Client: The target is ADP-ribose pyrophosphatase from Hyphomicrobiales: MASSSPTAASSGILQRGDRFLLVLRRNPPSADMYAFPGGRAEAGETPDQTALREFEEETGIRASNPRLFSTYDLKTHAVDGSVASHFLLSVFRVEADIDAVAIAADDAADLGWYTLEEIRRLPTPQSVLECAERVAVDKE

The starting minibinder is: PPELSVEEIFFFFFYYFYDGSGYSGGFDEEEAERLVSEAKSEEELDEVMHRLIARYMKDSGAMARLHRLWREYRARLQ

Consultant: All structures and binding outcomes here are computational estimates, and none is measured.

Client: With the binder swaps F17L/R71M, is the design predicted to hold onto the target as well as before?

Consultant: No, less well. Binder F17 lies across target strand residues T7, A8, A9, F87, L88 and L89, while the smaller leucine reaches only T7 and F87. Binder D19 also loses its salt bridge to target R40. Position 71 makes no stable contact either way, so F17L is the likelier cause.

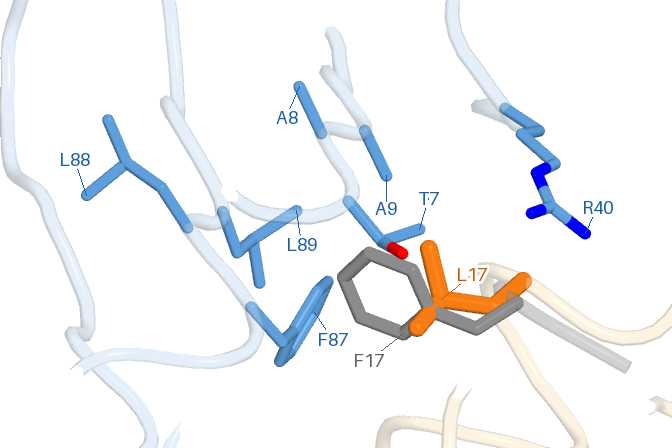
F17L beside target T7, F87 and L89, with the old side chain gray, the new one orange and target residues blue. Only one of the repeated predictions is pictured each time, with dashes for its possible hydrogen bonds; the text counts only contacts that most of the models share.

Client: True or false: I9F/Y15E would outperform the parent, the best design so far, in predicted binding.

Consultant: True, and it becomes the parent. F9 rests on target L74, which isoleucine only grazes. E15 turns tyrosine's hydrogen bonding with the positively charged target R25 into a salt bridge. Either swap could supply the gain.

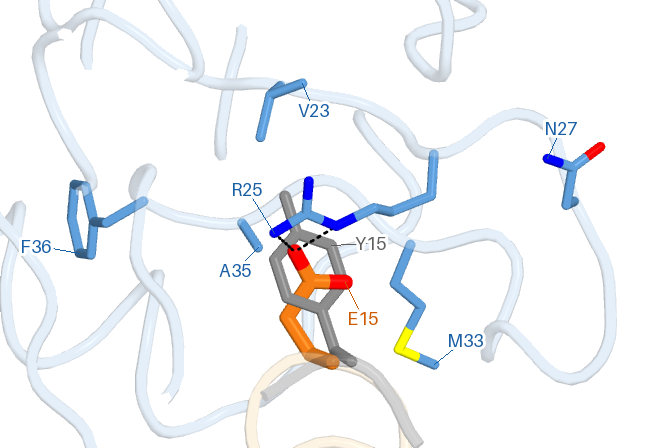
Y15E beside target R25 and A35.

Client: Is F12V/F17Y expected to make the binder less effective?

Consultant: Yes, less effective. Valine keeps target L74 and L89 but no longer reaches Y72 or S127. Y17 hydrogen-bonds to the backbone of target L88 and L89 instead of packing against them. The new bonds apparently cannot repay the lost packing.

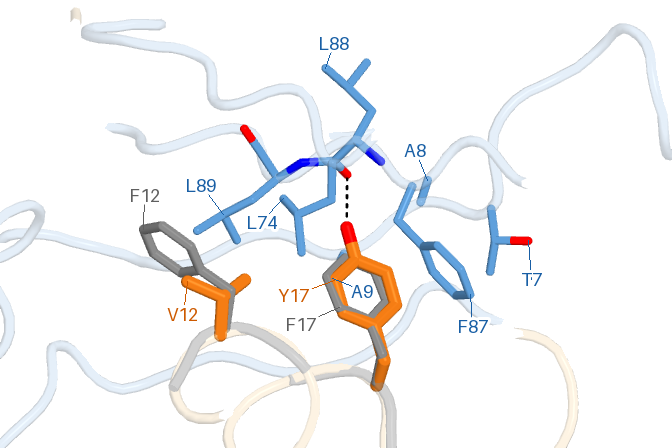
F17Y and F12V beside target L74, L88 and L89.

Client: Does F13K/E15K still hold on as well in the predictions?

Consultant: No, far less well, and no reliable pose emerges. Repulsion is a plausible reason, since lysine replaces the glutamate paired with target R25. The other swap puts a charge where binder F13 meets the hydrophobic target F87.

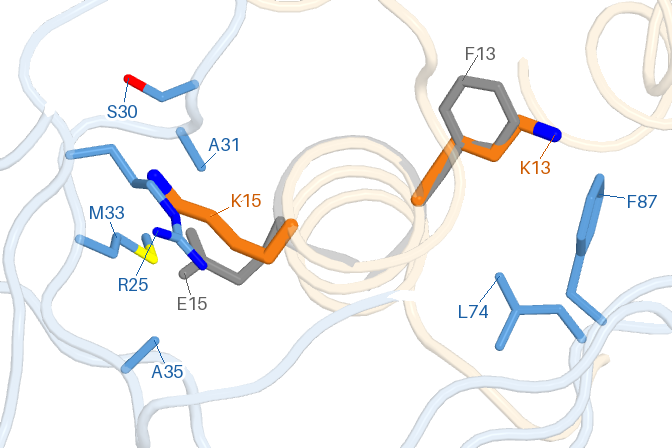
E15K and F13K laid onto the parent's pose, near target R25 and F87.

Client: True or false: F12V/F17L would beat the parent in modelled binding.

Consultant: False, it would fall far short. V12 keeps only target L74, and L17 rests only against target F87, though its backbone still bonds to R40. Shrinking both side chains probably leaves too much of the target's strand surface uncovered.

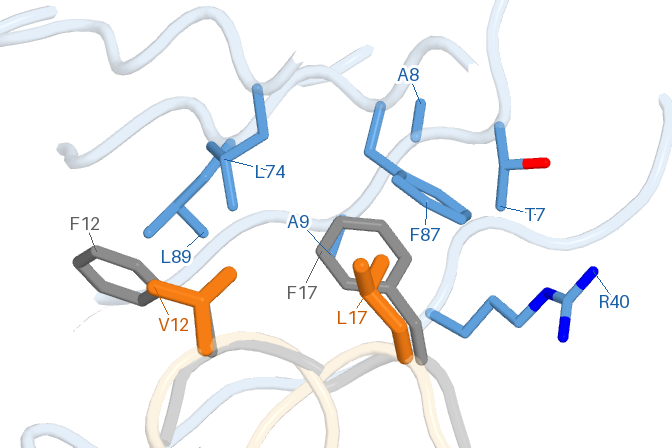
F17L and F12V beside target R40, L74 and F87.

Client: Does the next step, F9M/Y18Q, weaken predicted binding?

Consultant: Yes, greatly. M9 still meets target L74, but Q18 gives up tyrosine's contact with target P29, and binder Y16 loses its hydrogen bond to the backbone of target F36. Aromatic rings sit well against proline, which may explain part of the drop.

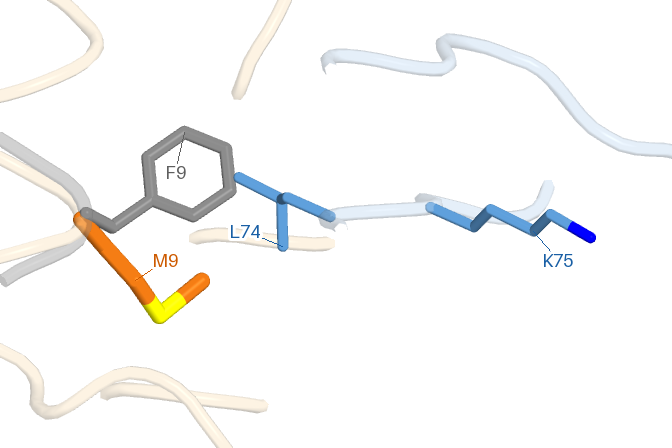
F9M beside target L74 and K75.

Client: Is F11Y/M57F expected to grip as well as the parent?

Consultant: No, less well. Y11 keeps target M33, A35 and P125 but loses V128, while F57 leaves target T76, H86 and F87 for T7. The binder settles differently, perhaps to accommodate the added hydroxyl or ring, and its F12 comes away from target Y72 and L74.

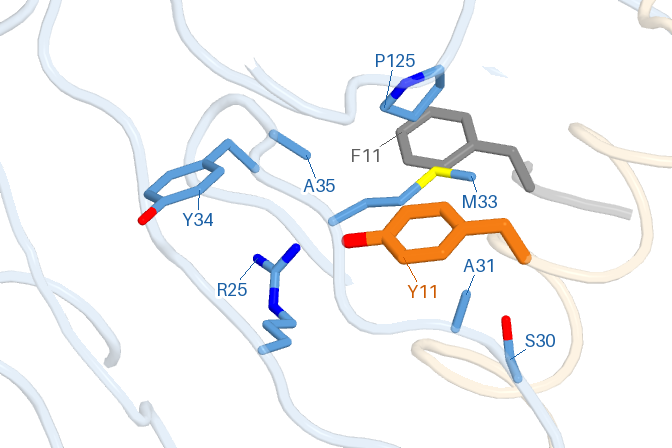
F11Y beside target M33, A35 and P125.

Client: True or false: F12W/Y16H would improve computed binding.

Consultant: False, it would do far worse, with no dependable placement of the binder. The parent's Y16 fits against target S11, G38 and L89 and hydrogen-bonds to the F36 backbone. Histidine may be too short to do this, and tryptophan may crowd the neighboring strands.

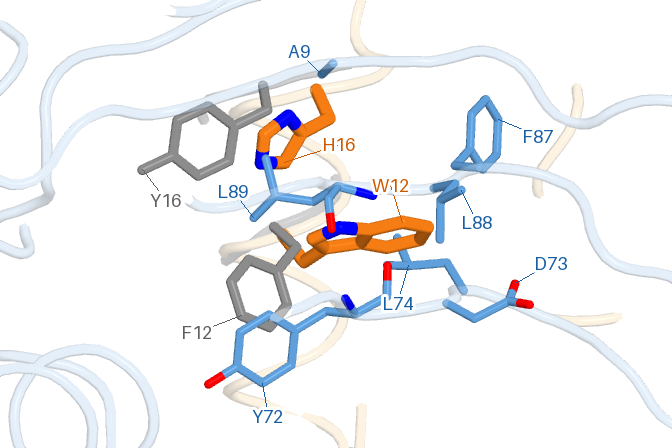
Y16H and F12W laid onto the parent's pose, near target Y72, L74 and L89.

Client: Is E8Q/F17L predicted to make the binder less effective?

Consultant: Yes, less effective. Q8 loses glutamate's hydrogen bond to the backbone of target S127, L17 again misses target A8, A9, L88 and L89, and the binder moves. Leucine seems a poor substitute for the broad ring, though it never appears as a lone swap.

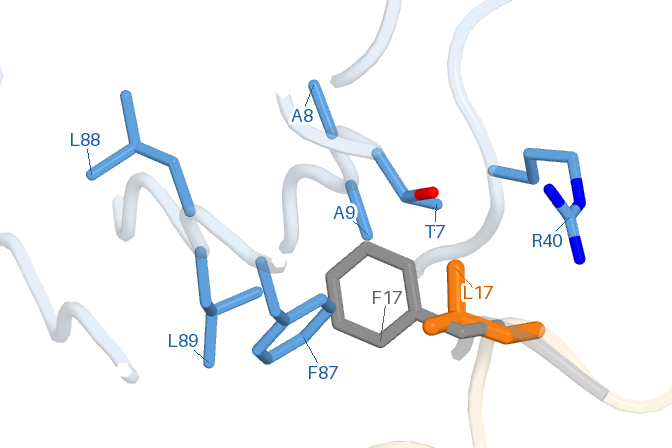
F17L beside target T7, R40 and F87.

Client: Does E3D/F14I keep the parent's modelled hold?

Consultant: Yes, and improves it, so both swaps carry forward. F14 touches only P29 in a target loop, whereas I14 touches both P29 and S30. Neither residue at binder position 3 makes a lasting contact here, so a better fit of the branched isoleucine is the likelier explanation.

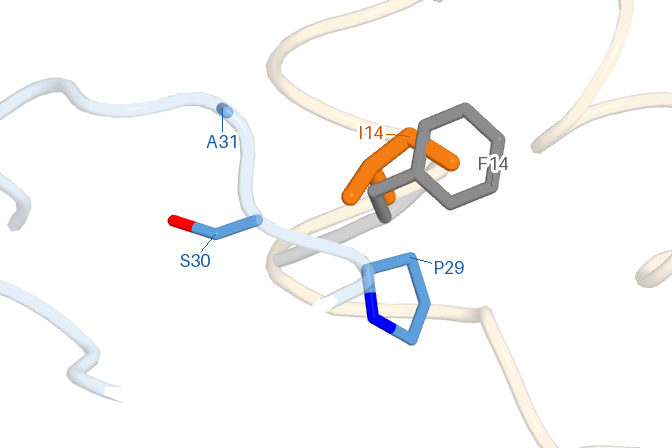
F14I beside target P29, S30 and A31.

Client: True or false: Y18W/K58S would outdo this new parent in the predictions.

Consultant: False, it would underperform. Tryptophan meets target P29 as tyrosine does and adds no partners. The short serine loses the hydrogen bond that K58 makes to the backbone of target A84 and only brushes S85, which may account for the decline.

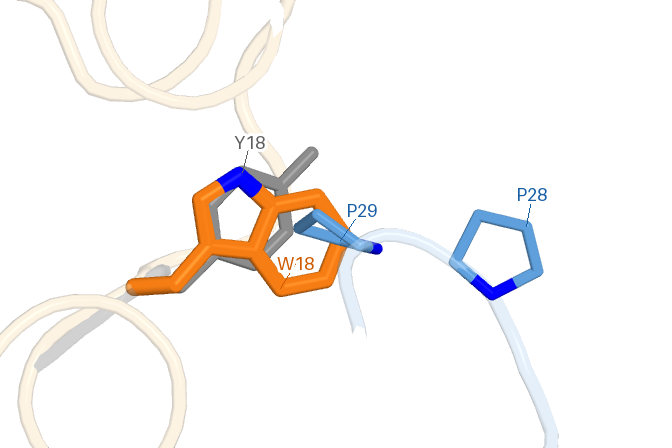
Y18W beside target P28 and P29.

Client: Does F13M/K58S reduce the expected binding?

Consultant: Yes, sharply. S58 gives up the same contacts as in the previous step. M13 still meets target F87, but binder F12 loses target Y72 and L74, and binder F11 loses target V128. A ring at position 13 may help seat its neighbors on the helix.

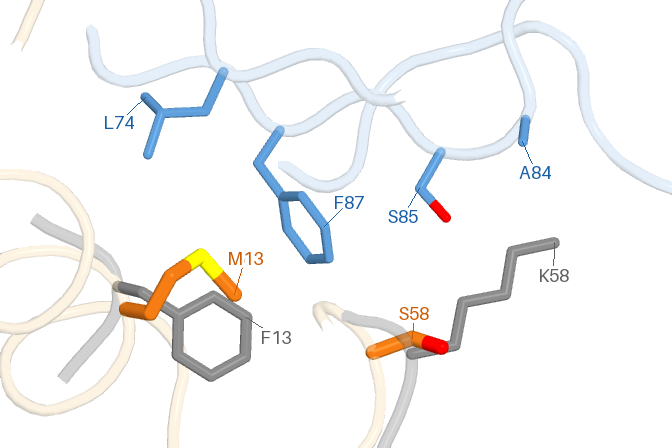
F13M and K58S beside target A84, S85 and F87.

Client: Is F12I/F13Y/M57L predicted to hold on as well as before?

Consultant: Yes, and even better, making it the parent. I12 retains target Y72, L74 and L89, Y13 keeps a ring against target F87, and L57 lies against target H86 and F87. Binder D3 now forms a salt bridge with target K75 and a hydrogen bond with H77. The swapped residues have fewer partners overall, so the gain may be indirect, and no single swap can take the credit.

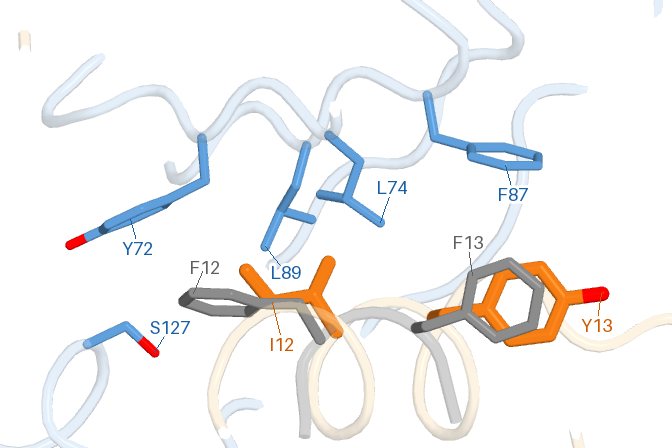
F12I and F13Y beside target Y72, L74, F87 and L89.

Client: True or false: I12M/F17S/L57S would surpass the parent in computed binding.

Consultant: False, it would be far weaker. Of phenylalanine's broad patch on the target, S17 keeps only F87. S57 trades its packing for a bond to the target A84 backbone, M12 exchanges target Y72 for F87, and the binder shifts. Lost hydrophobic coverage is the probable cause.

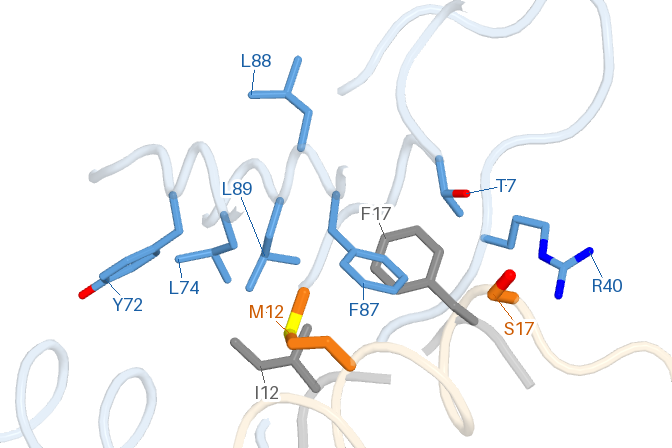
F17S and I12M beside target L74, F87 and L89.

Client: Does F9H/I12Y make the binder less effective in the predictions?

Consultant: Yes, much less. H9 moves from target L74 to T76. Y12 gains a hydrogen bond to target S127 but loses Y72, and binder E8 loses a bond to that same serine. These more polar rings may suit the greasy patch around target L74 poorly.

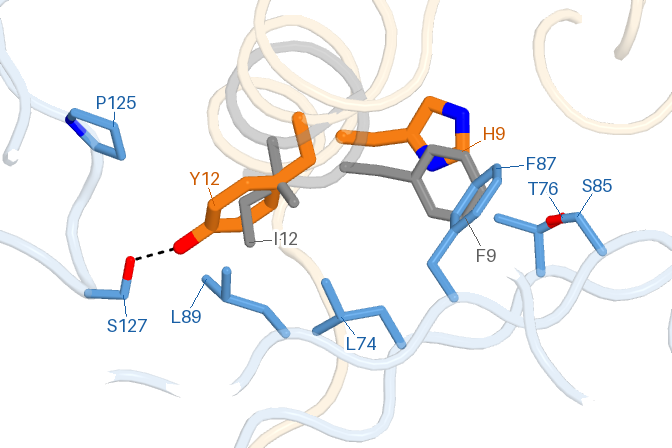
I12Y and F9H beside target L74, T76 and S127.

Client: Is I12L/Y16T expected to hold the target equally well?

Consultant: No, far less well, and its position on the target is uncertain. Leucine is a modest change from isoleucine, so suspicion falls on threonine, which is probably too short to fill tyrosine's place or reach the target F36 backbone.

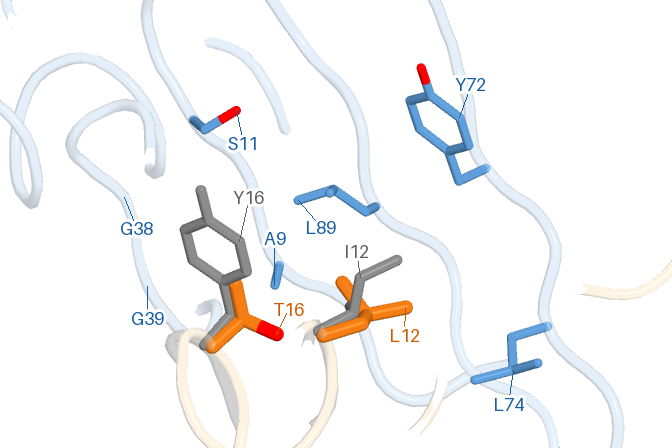
Y16T and I12L laid onto the parent's pose, near target S11, G38 and L89.

Client: True or false: F9I/I14F/E15Y would beat the parent's predicted binding.

Consultant: False, it would underperform. This step restores three starting residues. I9 still meets target L74, but F14 loses target S30 and A31, and Y15 has hydrogen bonds in place of the salt bridge to target R25. Binder D3 also lets go of target K75 and H77, so lost charge pairing may contribute.

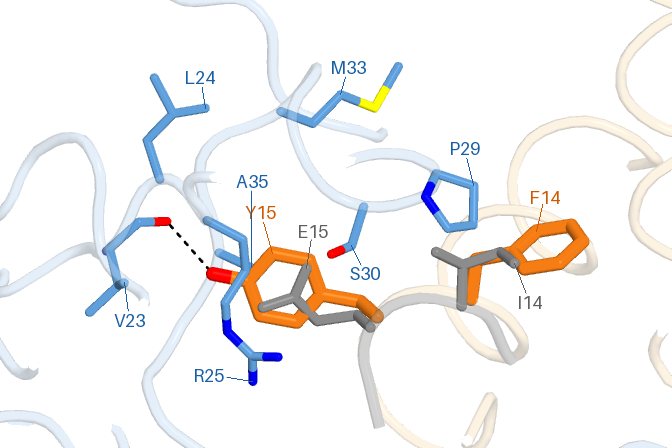
E15Y and I14F beside target V23, R25 and P29.

Client: Does E7D/E8K/L57M lower modelled binding?

Consultant: Yes, it does. E8 hydrogen-bonds to target Q126 and S127 at the start of a helix, where a negative charge is generally welcome. K8 loses those bonds, and its new salt bridge to target E130 apparently does not compensate. Position 7 hardly meets the target either way, and M57 gains partners, but binder D3 loses target K75 and H77.

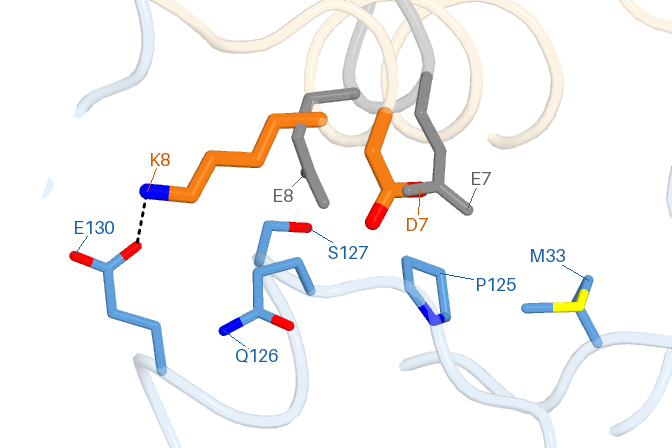
E8K and E7D beside target Q126, S127 and E130.

Client: Does E7Q/E8G/Y16A hold on as well in the predictions?

Consultant: No, far less well, with no trustworthy pose to inspect. Alanine removes the ring that fits against target S11, G38 and L89. Glycine removes the side chain that engages target Q126 and S127, and may loosen the binder's helix. Either probably matters more than E7Q.

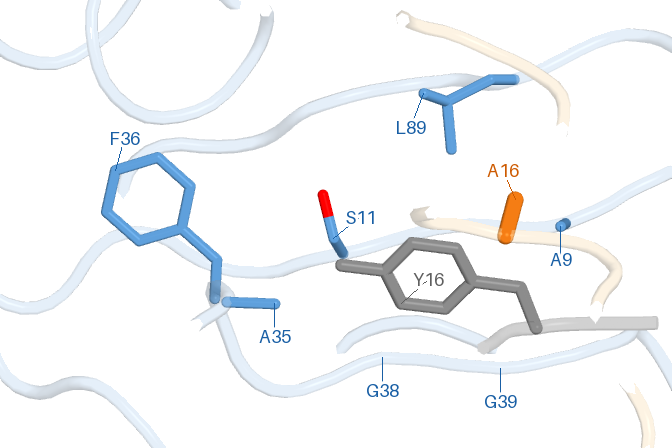
Y16A at the site lined by target S11, F36, G38 and L89.

Client: Which design comes out best overall?

Consultant: The one carrying E3D/I9F/F12I/F13Y/F14I/Y15E/M57L, predicted to bind far better than the start: PPDLSVEEFFFIYIEYFYDGSGYSGGFDEEEAERLVSEAKSEEELDEVMHRLIARYLKDSGAMARLHRLWREYRARLQ

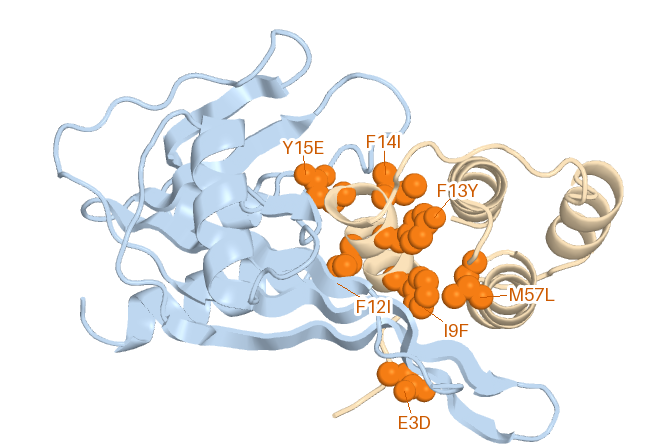
The final complex, with the target pale blue, the binder pale orange and side chains that differ from the start as orange spheres.

Client: What does this target want from a binder?

Consultant: The predictions favor a largely hydrophobic helix laid across the target's strands, although the swaps come in groups and each position's role is inferred. Binder Y16 and F17 look central, with tyrosine reaching the target F36 backbone and phenylalanine covering the strands around A9 and F87. Every variant replacing either fares worse.

Around them, the favored binder has F9 and I12 against target L74, a ring at 13 and L57 against target F87, F11 against target M33 and P125, and I14 and Y18 against target P29. Acidic residues complete the interface: binder D3 pairs with target K75, E15 with target R25 and D19 with target R40, while E8 bonds to target Q126 and S127.

The predictions argue against shrinking binder positions 16 or 17, against lysine at 8, 13 or 15, and against valine, tyrosine or tryptophan at 12. They also caution against giving up close packing for an extra hydrogen bond.